# Mutating a minibinder against anthocyanidin 3-O-glucosyltransferase

Target, anthocyanidin 3-O-glucosyltransferase from lamiids: MVSHLHIGVLAFPFGTHAAPLLALVRRLSASAPNTRFSFFNSSVSNSSLSNERVSDSYGDIRAYDVWDGTPEGFSGSHFEAVGLFLNASPDNFEKAIGEAEEETGMKICCLVTDAFLWFGGDLAAKRGIPWVPFWTAASCSLSVHVYTDEILNAVGSTG

Starting minibinder: MSFFFIFPLLSAFDEDELEKLRKEIKKEIEELEKSGDDSEDKFWRLIELKGAYKTASYYIDYLRR

Modelled complex:
């Protein structure tokens, strides 16, 4: 069975943000066998998360490395790196989304983004698709149920 | 106030409550941007506030459909 739906997932690659978002994606994928998830994150953060077997586990989840906006040889502070990332990311994510759509032949029908990616709603609006901002502080089981319902409602409203 | 706990509960918020929240967020963003403070705490707070502002705006637009 090939996937019929394509969800784009945009991570914030700093601190502890990406791991809970990936955990949500893994749980959604287990419940939604007809759905492809493209997980867009920095190469450094993806490498850190690969110890959790993200990129290798299922054909329904694919991680993409998105340039984080820091040039080779960057020697600035952590906060300068976050600033560069946020400035570069709308364009870098938009490009990566397009590449994932071309690779799969399936348009992304919903964007789930870390809420710190405040431009995520603008990216979704340009494509006429729903946006689900992810706020990571709630308990894992409660957050999964809330976001599962929100995502299912969002994609059902488009279909 | 931390928005990490409030946004999962937004299904209980009506449009007037969301508008009030959004106005409070905007005011705080403007105050921080004028302060000239380069502290770590303000850096992260601005990112959180911008995320919260766009989240509230999205839910307001959804309710107006």
């Amino acid at each position: 069975m090939v996937s019929h739906l394509h969800i784009g997932v945009l991570a914030f690659p700093f601190g502890t943000h990406a791991a809970p978002l990936l955990a949500l994606v893994r749980r959604l994928s287990a419940s939604a066998p007809n759905t492809r998830f493209s997980f867009f994150n920095s190469s450094v953060s993806n490498s850190s998360l690969s110890n959790e077997r993200v990129s290798d586990s299922y054909g329904d989840i694919r991680a993409y490395d998105v340039w984080d906006g820091t040039p080779e040889g960057f020697s600035g502070s952590h906060f300068e790196a976050v600033g560069l990332f946020l400035n570069a990311s709308p364009d870098n994510f938009e490009k990566a989304i397009g590449e994932a759509e071309e690779e799969t032949g399936m348009k992304i029908c919903c964007l789930v983004t870390d809420a710190f990616l405040w431009f995520g709603g603008d990216l979704a609006a340009k494509r006429g698709i729903p946006w689900v901002p992810f706020w990571t502080a709630a308990s894992c089981s409660l957050s999964v149920h809330v976001y599962t319902d929100e995502i299912l409602n969002a994609v059902g409203s488009t279909g | 106030m931390s928005f990490f706990f409030i946004f999962p509960l937004l299904s209980a918020f009506d449009e007037d409550e969301l508008e009030k929240l959004r106005k409070e967020i905007k005011k705080e963003i403007e105050e921080l941007e004028k302060s000239g403070d380069d502290s770590e705490d303000k850096f992260w707070r601005l990112i959180e506030l911008k995320g919260a502002y766009k989240t509230a705006s999205y839910y307001i637009d959804y309710l107006r459909r």

Nothing here is measured in a lab: every structure and every effect comes from a computer prediction.

## K27A

Lys27, on the binder's second helix, has no lasting contact with the target. What K27A does, basically, is leave predicted binding as it was. Ala27 makes no contact either, so this side chain probably matters little to the interface. The starting design remains the running best.

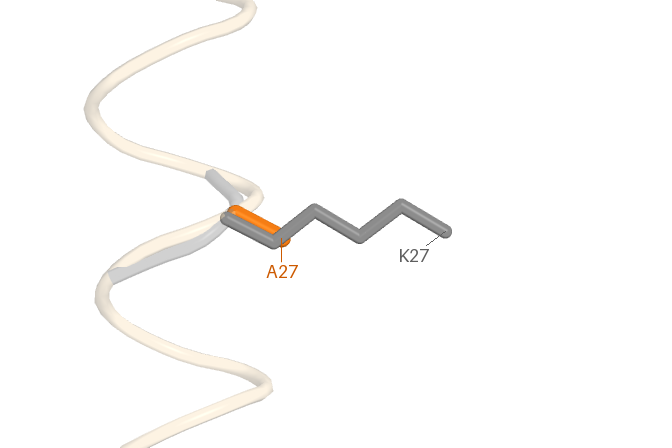
K27A, with no target residue near enough to draw; close-ups show the old side chain in gray, the new one in orange and target residues in blue. Each close-up shows one of several predicted models, with close polar atoms joined by dashes; the text goes by what most predictions agree on, which may be fewer bonds.

## E48D

Glu48, on the binder's third helix, lies against the target's Phe116 and Trp135. The E48D variant is predicted to perform far worse than the running best, and it has no reliable placement on the target. Aspartate keeps the charge but is one methylene shorter, which may remove packing surface and pull the carboxylate toward the rings. It also favors helices less. Glu48 stays.

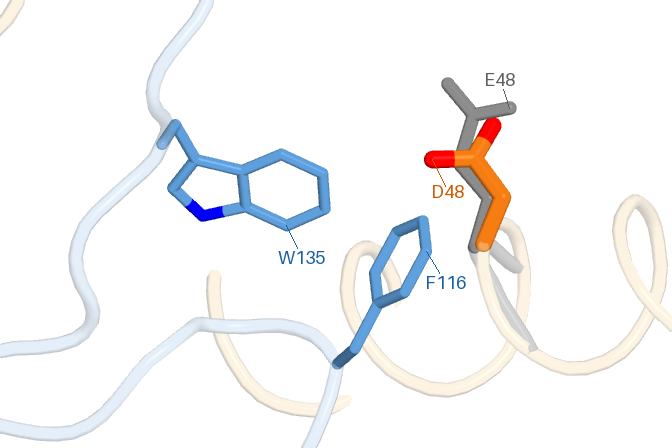
E48D laid onto the earlier design's pose, with the target's Phe116 and Trp135.

## E48M and A52V

Glu48 changes together with the binder's Ala52, which sits one turn along and also touches the target's Trp135. Relative to the running best, the pair greatly weakens the predicted association, leaving the binding position uncertain. Methionine removes a charge, while branched valine may crowd the tryptophan. Either could be responsible, and neither is kept.

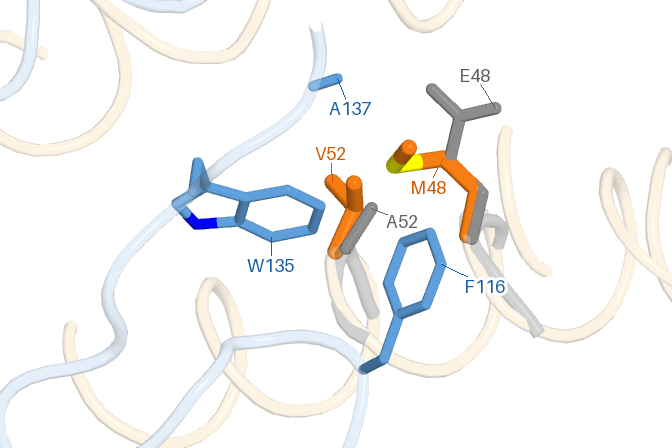
E48M and A52V, with the target's Phe116, Trp135 and Ala137.

## Y62M

Tyr62, near the end of the binder's third helix, makes no persistent contact with the target. When introduced into this binder, Y62M improves predicted binding. Met62 forms no steady contact either, so the contacts do not explain the gain, though methionine may suit the helix better. This variant becomes the running best.

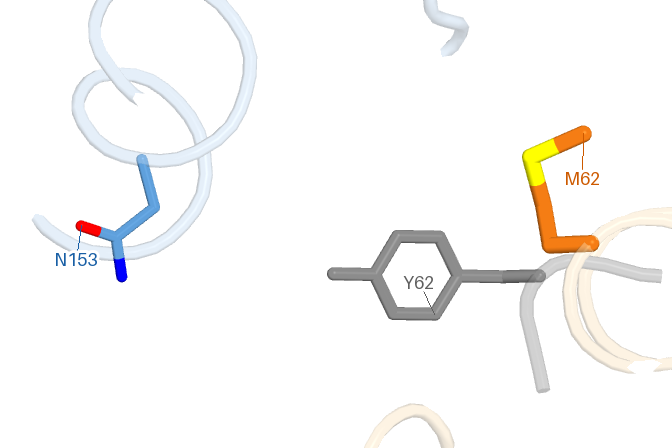
Y62M, with the target's Asn153.

## T55F and Y59H

On the binder's third helix, Thr55 rests on the target's Pro133 and hydrogen-bonds to its Trp135, while Tyr59 hydrogen-bonds to the target's Glu150. What T55F and Y59H do together is sharply reduce predicted binding, and no dependable complex emerges. Phenylalanine is bulky and lacks threonine's hydroxyl, and histidine has less reach than tyrosine, so both hydrogen bonds may be at risk. The pair is dropped.

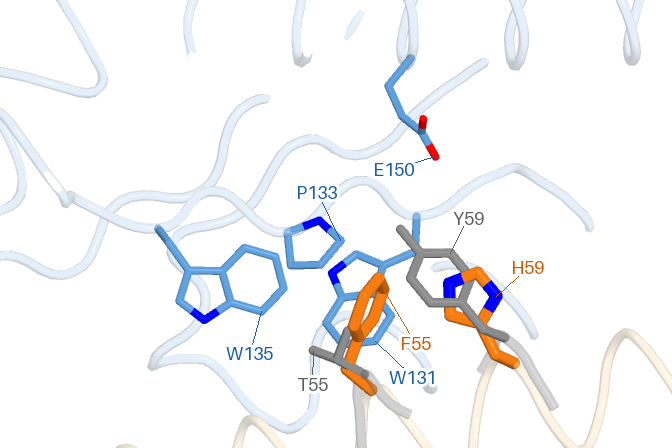
T55F and Y59H, with the target's Trp131, Pro133, Trp135 and Glu150.

## K50Y

The binder's Lys50, also on the third helix, lies along the target's Trp118. In the prediction, the K50Y variant performs worse than the running best. Tyr50 still touches Trp118, but a flexible, positively charged chain may suit that ring better than a rigid aromatic does. Lys50 is retained.

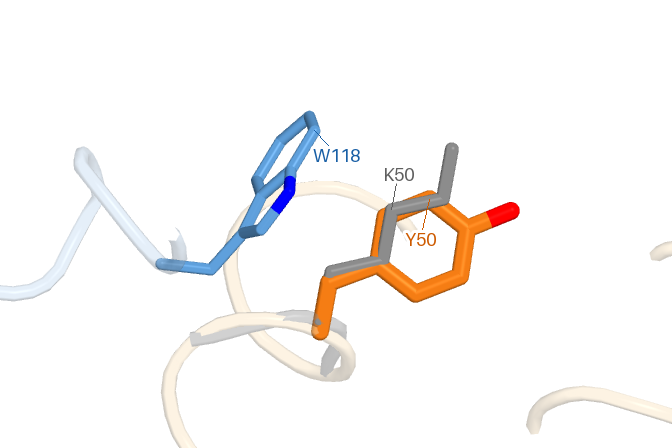
K50Y, with the target's Trp118.

## E40R and I47F

Early in the binder's third helix, Glu40 touches the target's Phe79, and Ile47 nestles against the target's Leu86, Phe116 and Trp118. Together, E40R and I47F severely weaken the modelled association, and the binder cannot be placed with confidence. Phenylalanine may overfill the hydrophobic site, but the charge reversal at position 40 could contribute too. Both are discarded.

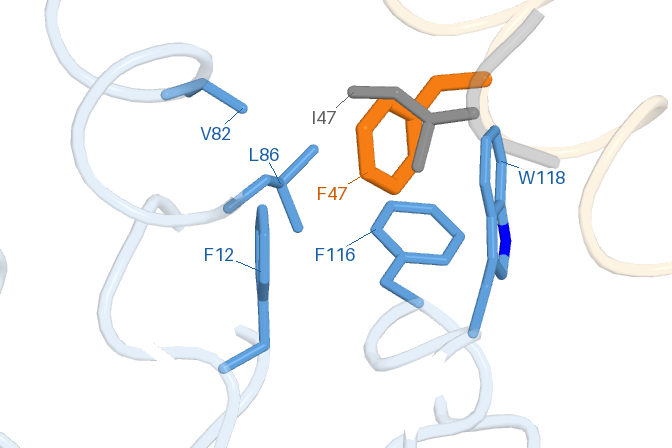
I47F, with the target's Phe12, Val82, Leu86, Phe116 and Trp118.

## A52E

The binder's Ala52 presents just a methyl group to the target's Trp135. Introduced into this binder, A52E impairs predicted binding. Glu52 still touches Trp135, but on the binder's first helix, Phe3 loses that tryptophan and Phe4 loses the target's Phe116 and Thr136. A larger, charged side chain seems to disturb the neighboring helix, so Ala52 stays.

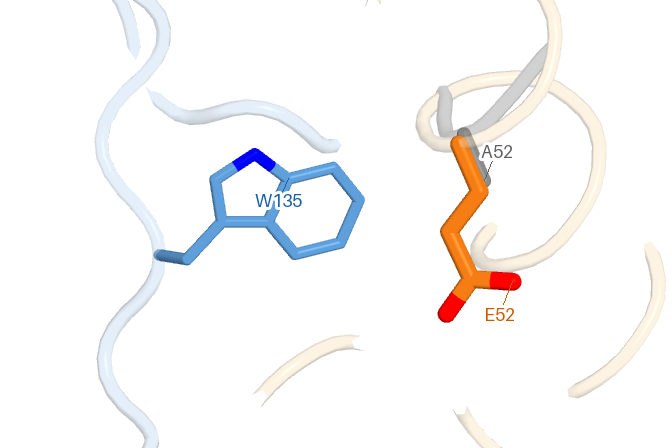
A52E, with the target's Trp135.

## F7A and G51E

Phe7, on the binder's first helix, leans on the target's Trp135. Gly51, on the third, only grazes the target's Ala115, Trp118 and Trp135. What F7A and G51E do is cut predicted binding drastically, with no trustworthy arrangement of the two proteins. One mutation removes a ring, and the other adds bulk and charge where there is probably little room. Their effects cannot be separated, and neither is adopted.

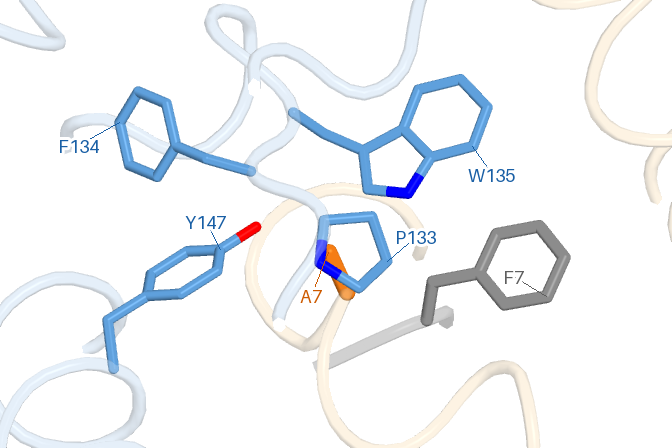
F7A, with the target's Pro133, Phe134, Trp135 and Tyr147.

## F43I and I47V

The binder's Phe43 covers the target's Phe79 and Val82, a helical turn from where Ile47 meets the target's Leu86, Phe116 and Trp118. The F43I and I47V variant is predicted to fare far worse than the running best, and its position on the target is unresolved. Both replacements are hydrophobic but smaller, so together they may leave this patch underfilled. The original residues remain.

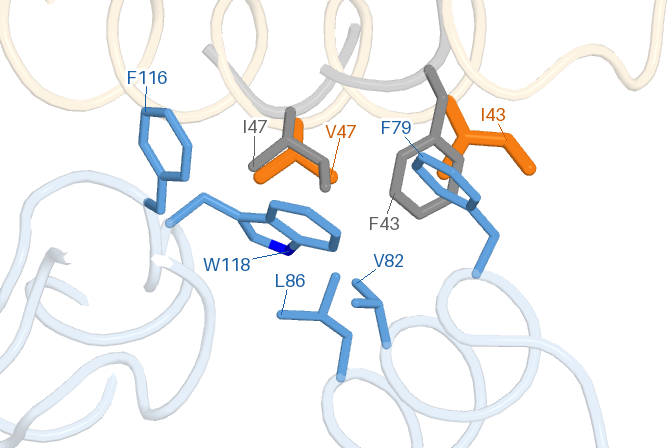
I47V and F43I, with the target's Phe79, Val82, Leu86, Phe116 and Trp118.

## F7L and E40Q

The binder's Phe7 contacts the target's Trp135, and its Glu40 contacts the target's Phe79. Relative to the running best, F7L with E40Q weakens the predicted association. Both new residues keep those partners, and the binder's Leu9 reaches the target's Val146. However, the binder's Phe3 and Phe4 come away from Trp135, and Phe4 also leaves the target's Phe116. Losing the ring at position 7 may shift the first helix, although E40Q cannot be ruled out. Neither is carried forward.

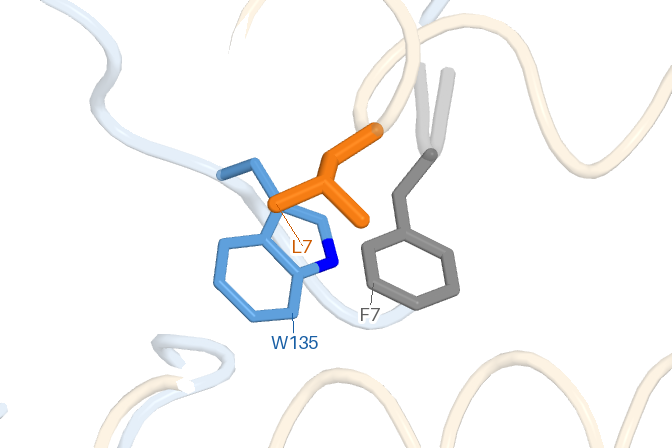
F7L, with the target's Trp135.

## I47V and Y58F

The binder's Ile47 sits among the target's Leu86, Phe116 and Trp118, while Tyr58 lies against the target's Trp131 and hydrogen-bonds to its backbone. Introducing I47V and Y58F badly impairs predicted binding, and no convincing binding mode is found. The mutations remove only a methyl group and a hydroxyl, but those may supply close packing and a hydrogen bond. Which matters more is unclear, and both mutations are set aside.

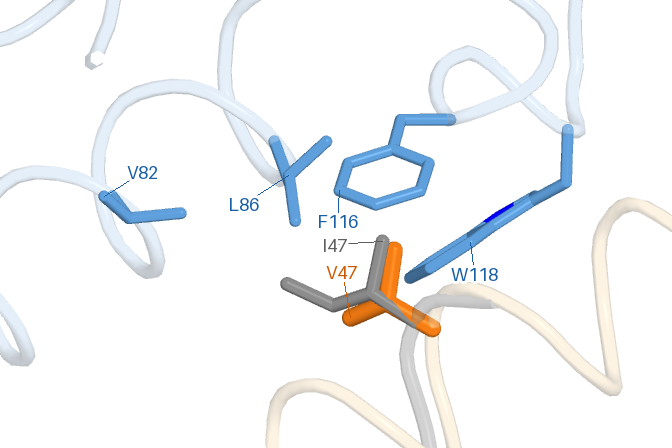
I47V, with the target's Val82, Leu86, Phe116 and Trp118.

## E48F

Here the binder's Glu48, against the target's Phe116 and Trp135, changes alone to an aromatic. What E48F does is reduce predicted binding. Phe48 touches both rings, but the binder's Phe3 and Phe4 lose Trp135, and Phe4 loses Phe116. The added bulk may displace the first helix. Glutamate stays, apparently offering a balance of length and polarity that none of the replacements matches.

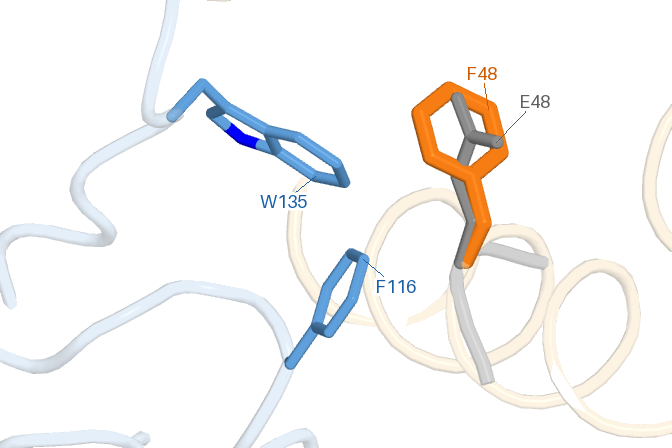
E48F, with the target's Phe116 and Trp135.

## K54E and Y59M

The binder's Lys54 stretches across the target's Trp118 and Trp131 and forms a salt bridge with its Asp122, while the binder's Tyr59 hydrogen-bonds to the target's Glu150. With K54E and Y59M, the variant is computed to perform far worse than the running best. Glu54 still touches both tryptophans, but the salt bridge is gone, and Met59 has no stable contact. Losing these polar links and placing a negative charge near Asp122 probably combine to cause the drop. The pair is not kept.

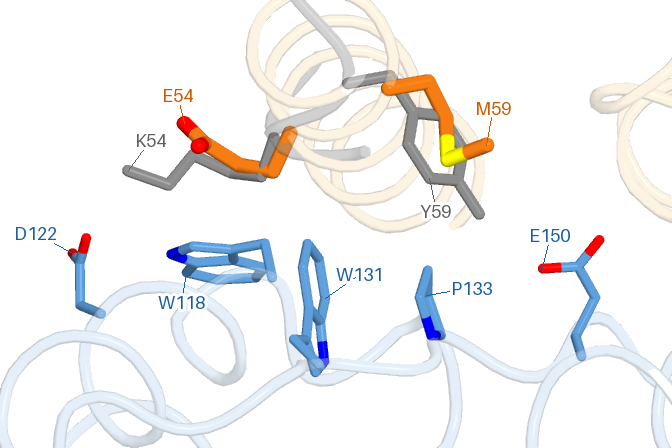
K54E and Y59M, with the target's Trp118, Asp122, Trp131, Pro133 and Glu150.

## F7Y

F7Y adds a hydroxyl to the binder ring that rests on the target's Trp135. Relative to the running best, it leaves the predicted association essentially unaltered. Tyr7 keeps Trp135 and also touches the target's Tyr147. Preserving the ring seems sufficient, and the extra contact brings no clear benefit, so Phe7 remains.

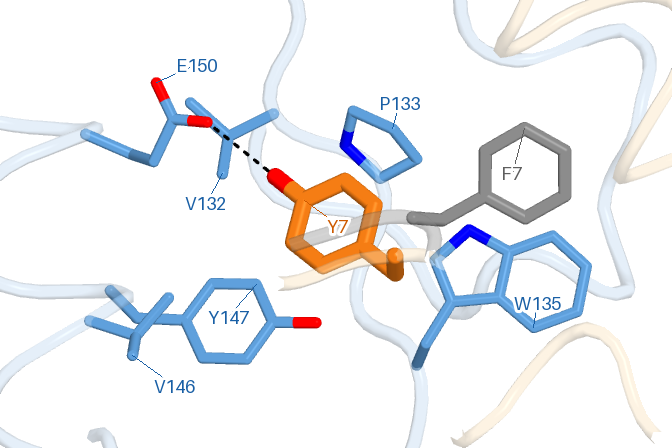
F7Y, with the target's Val132, Pro133, Trp135, Val146, Tyr147 and Glu150.

## I47T

The binder's Ile47, in contact with the target's Leu86, Phe116 and Trp118, now changes on its own. In this binder, I47T impairs predicted binding. Thr47 keeps Phe116 and Trp118 but no longer reaches Leu86, and the binder's Trp44 loses the target's Phe79. A smaller, polar residue probably fills this oily site poorly. The loss is milder than in either I47V pair, which suggests that the partner mutations mattered there. Ile47 stays.

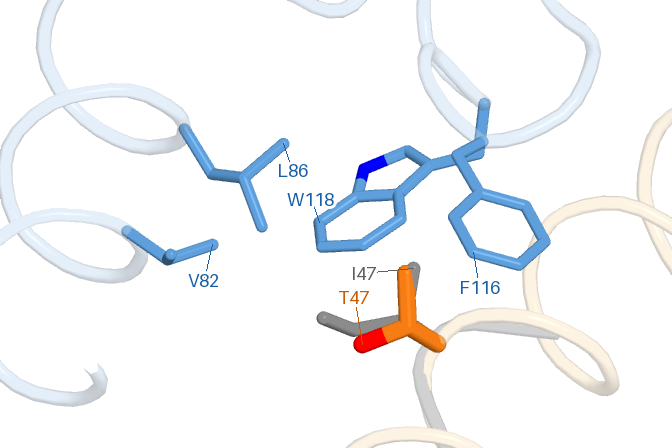
I47T, with the target's Val82, Leu86, Phe116 and Trp118.

## L10A and I25A

Neither Leu10, on the binder's first helix, nor Ile25, on its second, maintains contact with the target. What L10A and I25A do together is boost predicted binding. The alanines make no steady contacts either, so any effect is presumably indirect, perhaps through how the helices settle together. Neither can be credited alone. Both join Y62M in the new running best.

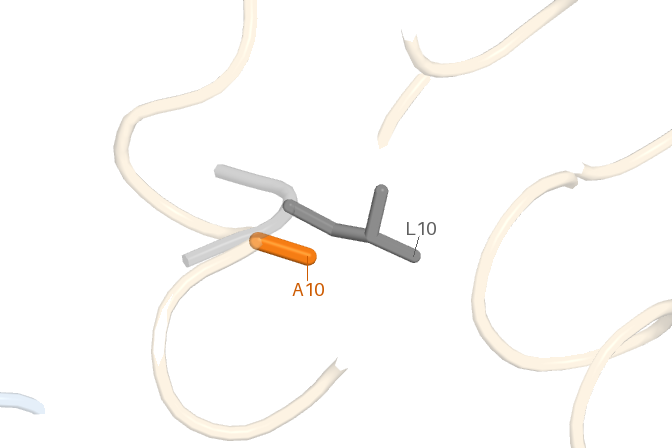
L10A, with no target residue close enough to draw.

## T55D

The binder's Thr55 touches the target's Pro133 and Trp135 and hydrogen-bonds to the latter. The T55D variant is predicted to perform far worse than the running best. Asp55 keeps Pro133 and the hydrogen bond but loses the packing against Trp135.

The binder's first helix also rearranges. Phe3 and Phe7 leave Trp135, and Phe4 leaves the target's His17. Phe7 instead meets the target's Leu142 and Val146, and Pro8 also reaches Val146. A charge probably suits these nonpolar surroundings poorly, even with the hydrogen bond intact. Thr55 is retained.

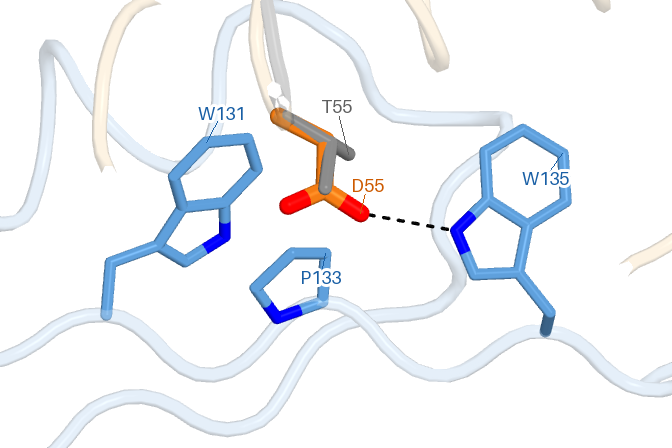
T55D, with the target's Trp131, Pro133 and Trp135.

## The final design and what the target wants

The best design overall carries L10A, I25A and Y62M. It is predicted to bind better than the start, with a confidently modelled interface.

Final sequence: MSFFFIFPLASAFDEDELEKLRKEAKKEIEELEKSGDDSEDKFWRLIELKGAYKTASYYIDMLRR

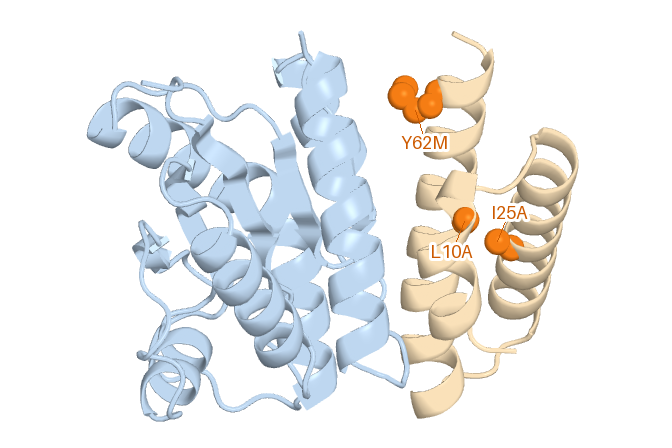
The whole final complex, with the target in pale blue, the binder in pale orange and the side chains that differ from the start as orange spheres.

The predictions favor close packing around the target's exposed aromatics, especially Trp135. The binder's first helix surrounds it with Phe3, Phe4, Pro8 and an aromatic at position 7, either phenylalanine or tyrosine. The third helix adds Glu48, a small Ala52 and a neutral, hydrogen-bonding Thr55. Gly51 is probably best left small, though it changes only in a pair.

Toward the target's Phe79, Val82, Leu86 and Phe116, the predictions favor the binder's large hydrophobic Phe43 and Trp44 and a well-fitting Ile47, with Glu40 at the edge. Trp44 is never mutated, and the evidence for positions 40 and 43 comes from pairs.

Lysines suit binder positions 50 and 54, both lying on the target's Trp118, with Lys54 also pairing with its Asp122. The binder's Tyr58 hydrogen-bonds to the backbone of the target's Trp131, while Tyr59 and, in the final design, Ser11 bond to the target's Glu150. Support for Lys54 and these tyrosines also rests on paired mutations.

The predictions argue against new negative charges at binder positions 52 and 55, a shorter or aromatic residue at 48, a polar one at 47, and changes that remove the polar links or pull the first helix off Trp135. The predicted gains here all come from positions without steady target contact, so they favor preserving the contact residues and exploring the scaffold around them.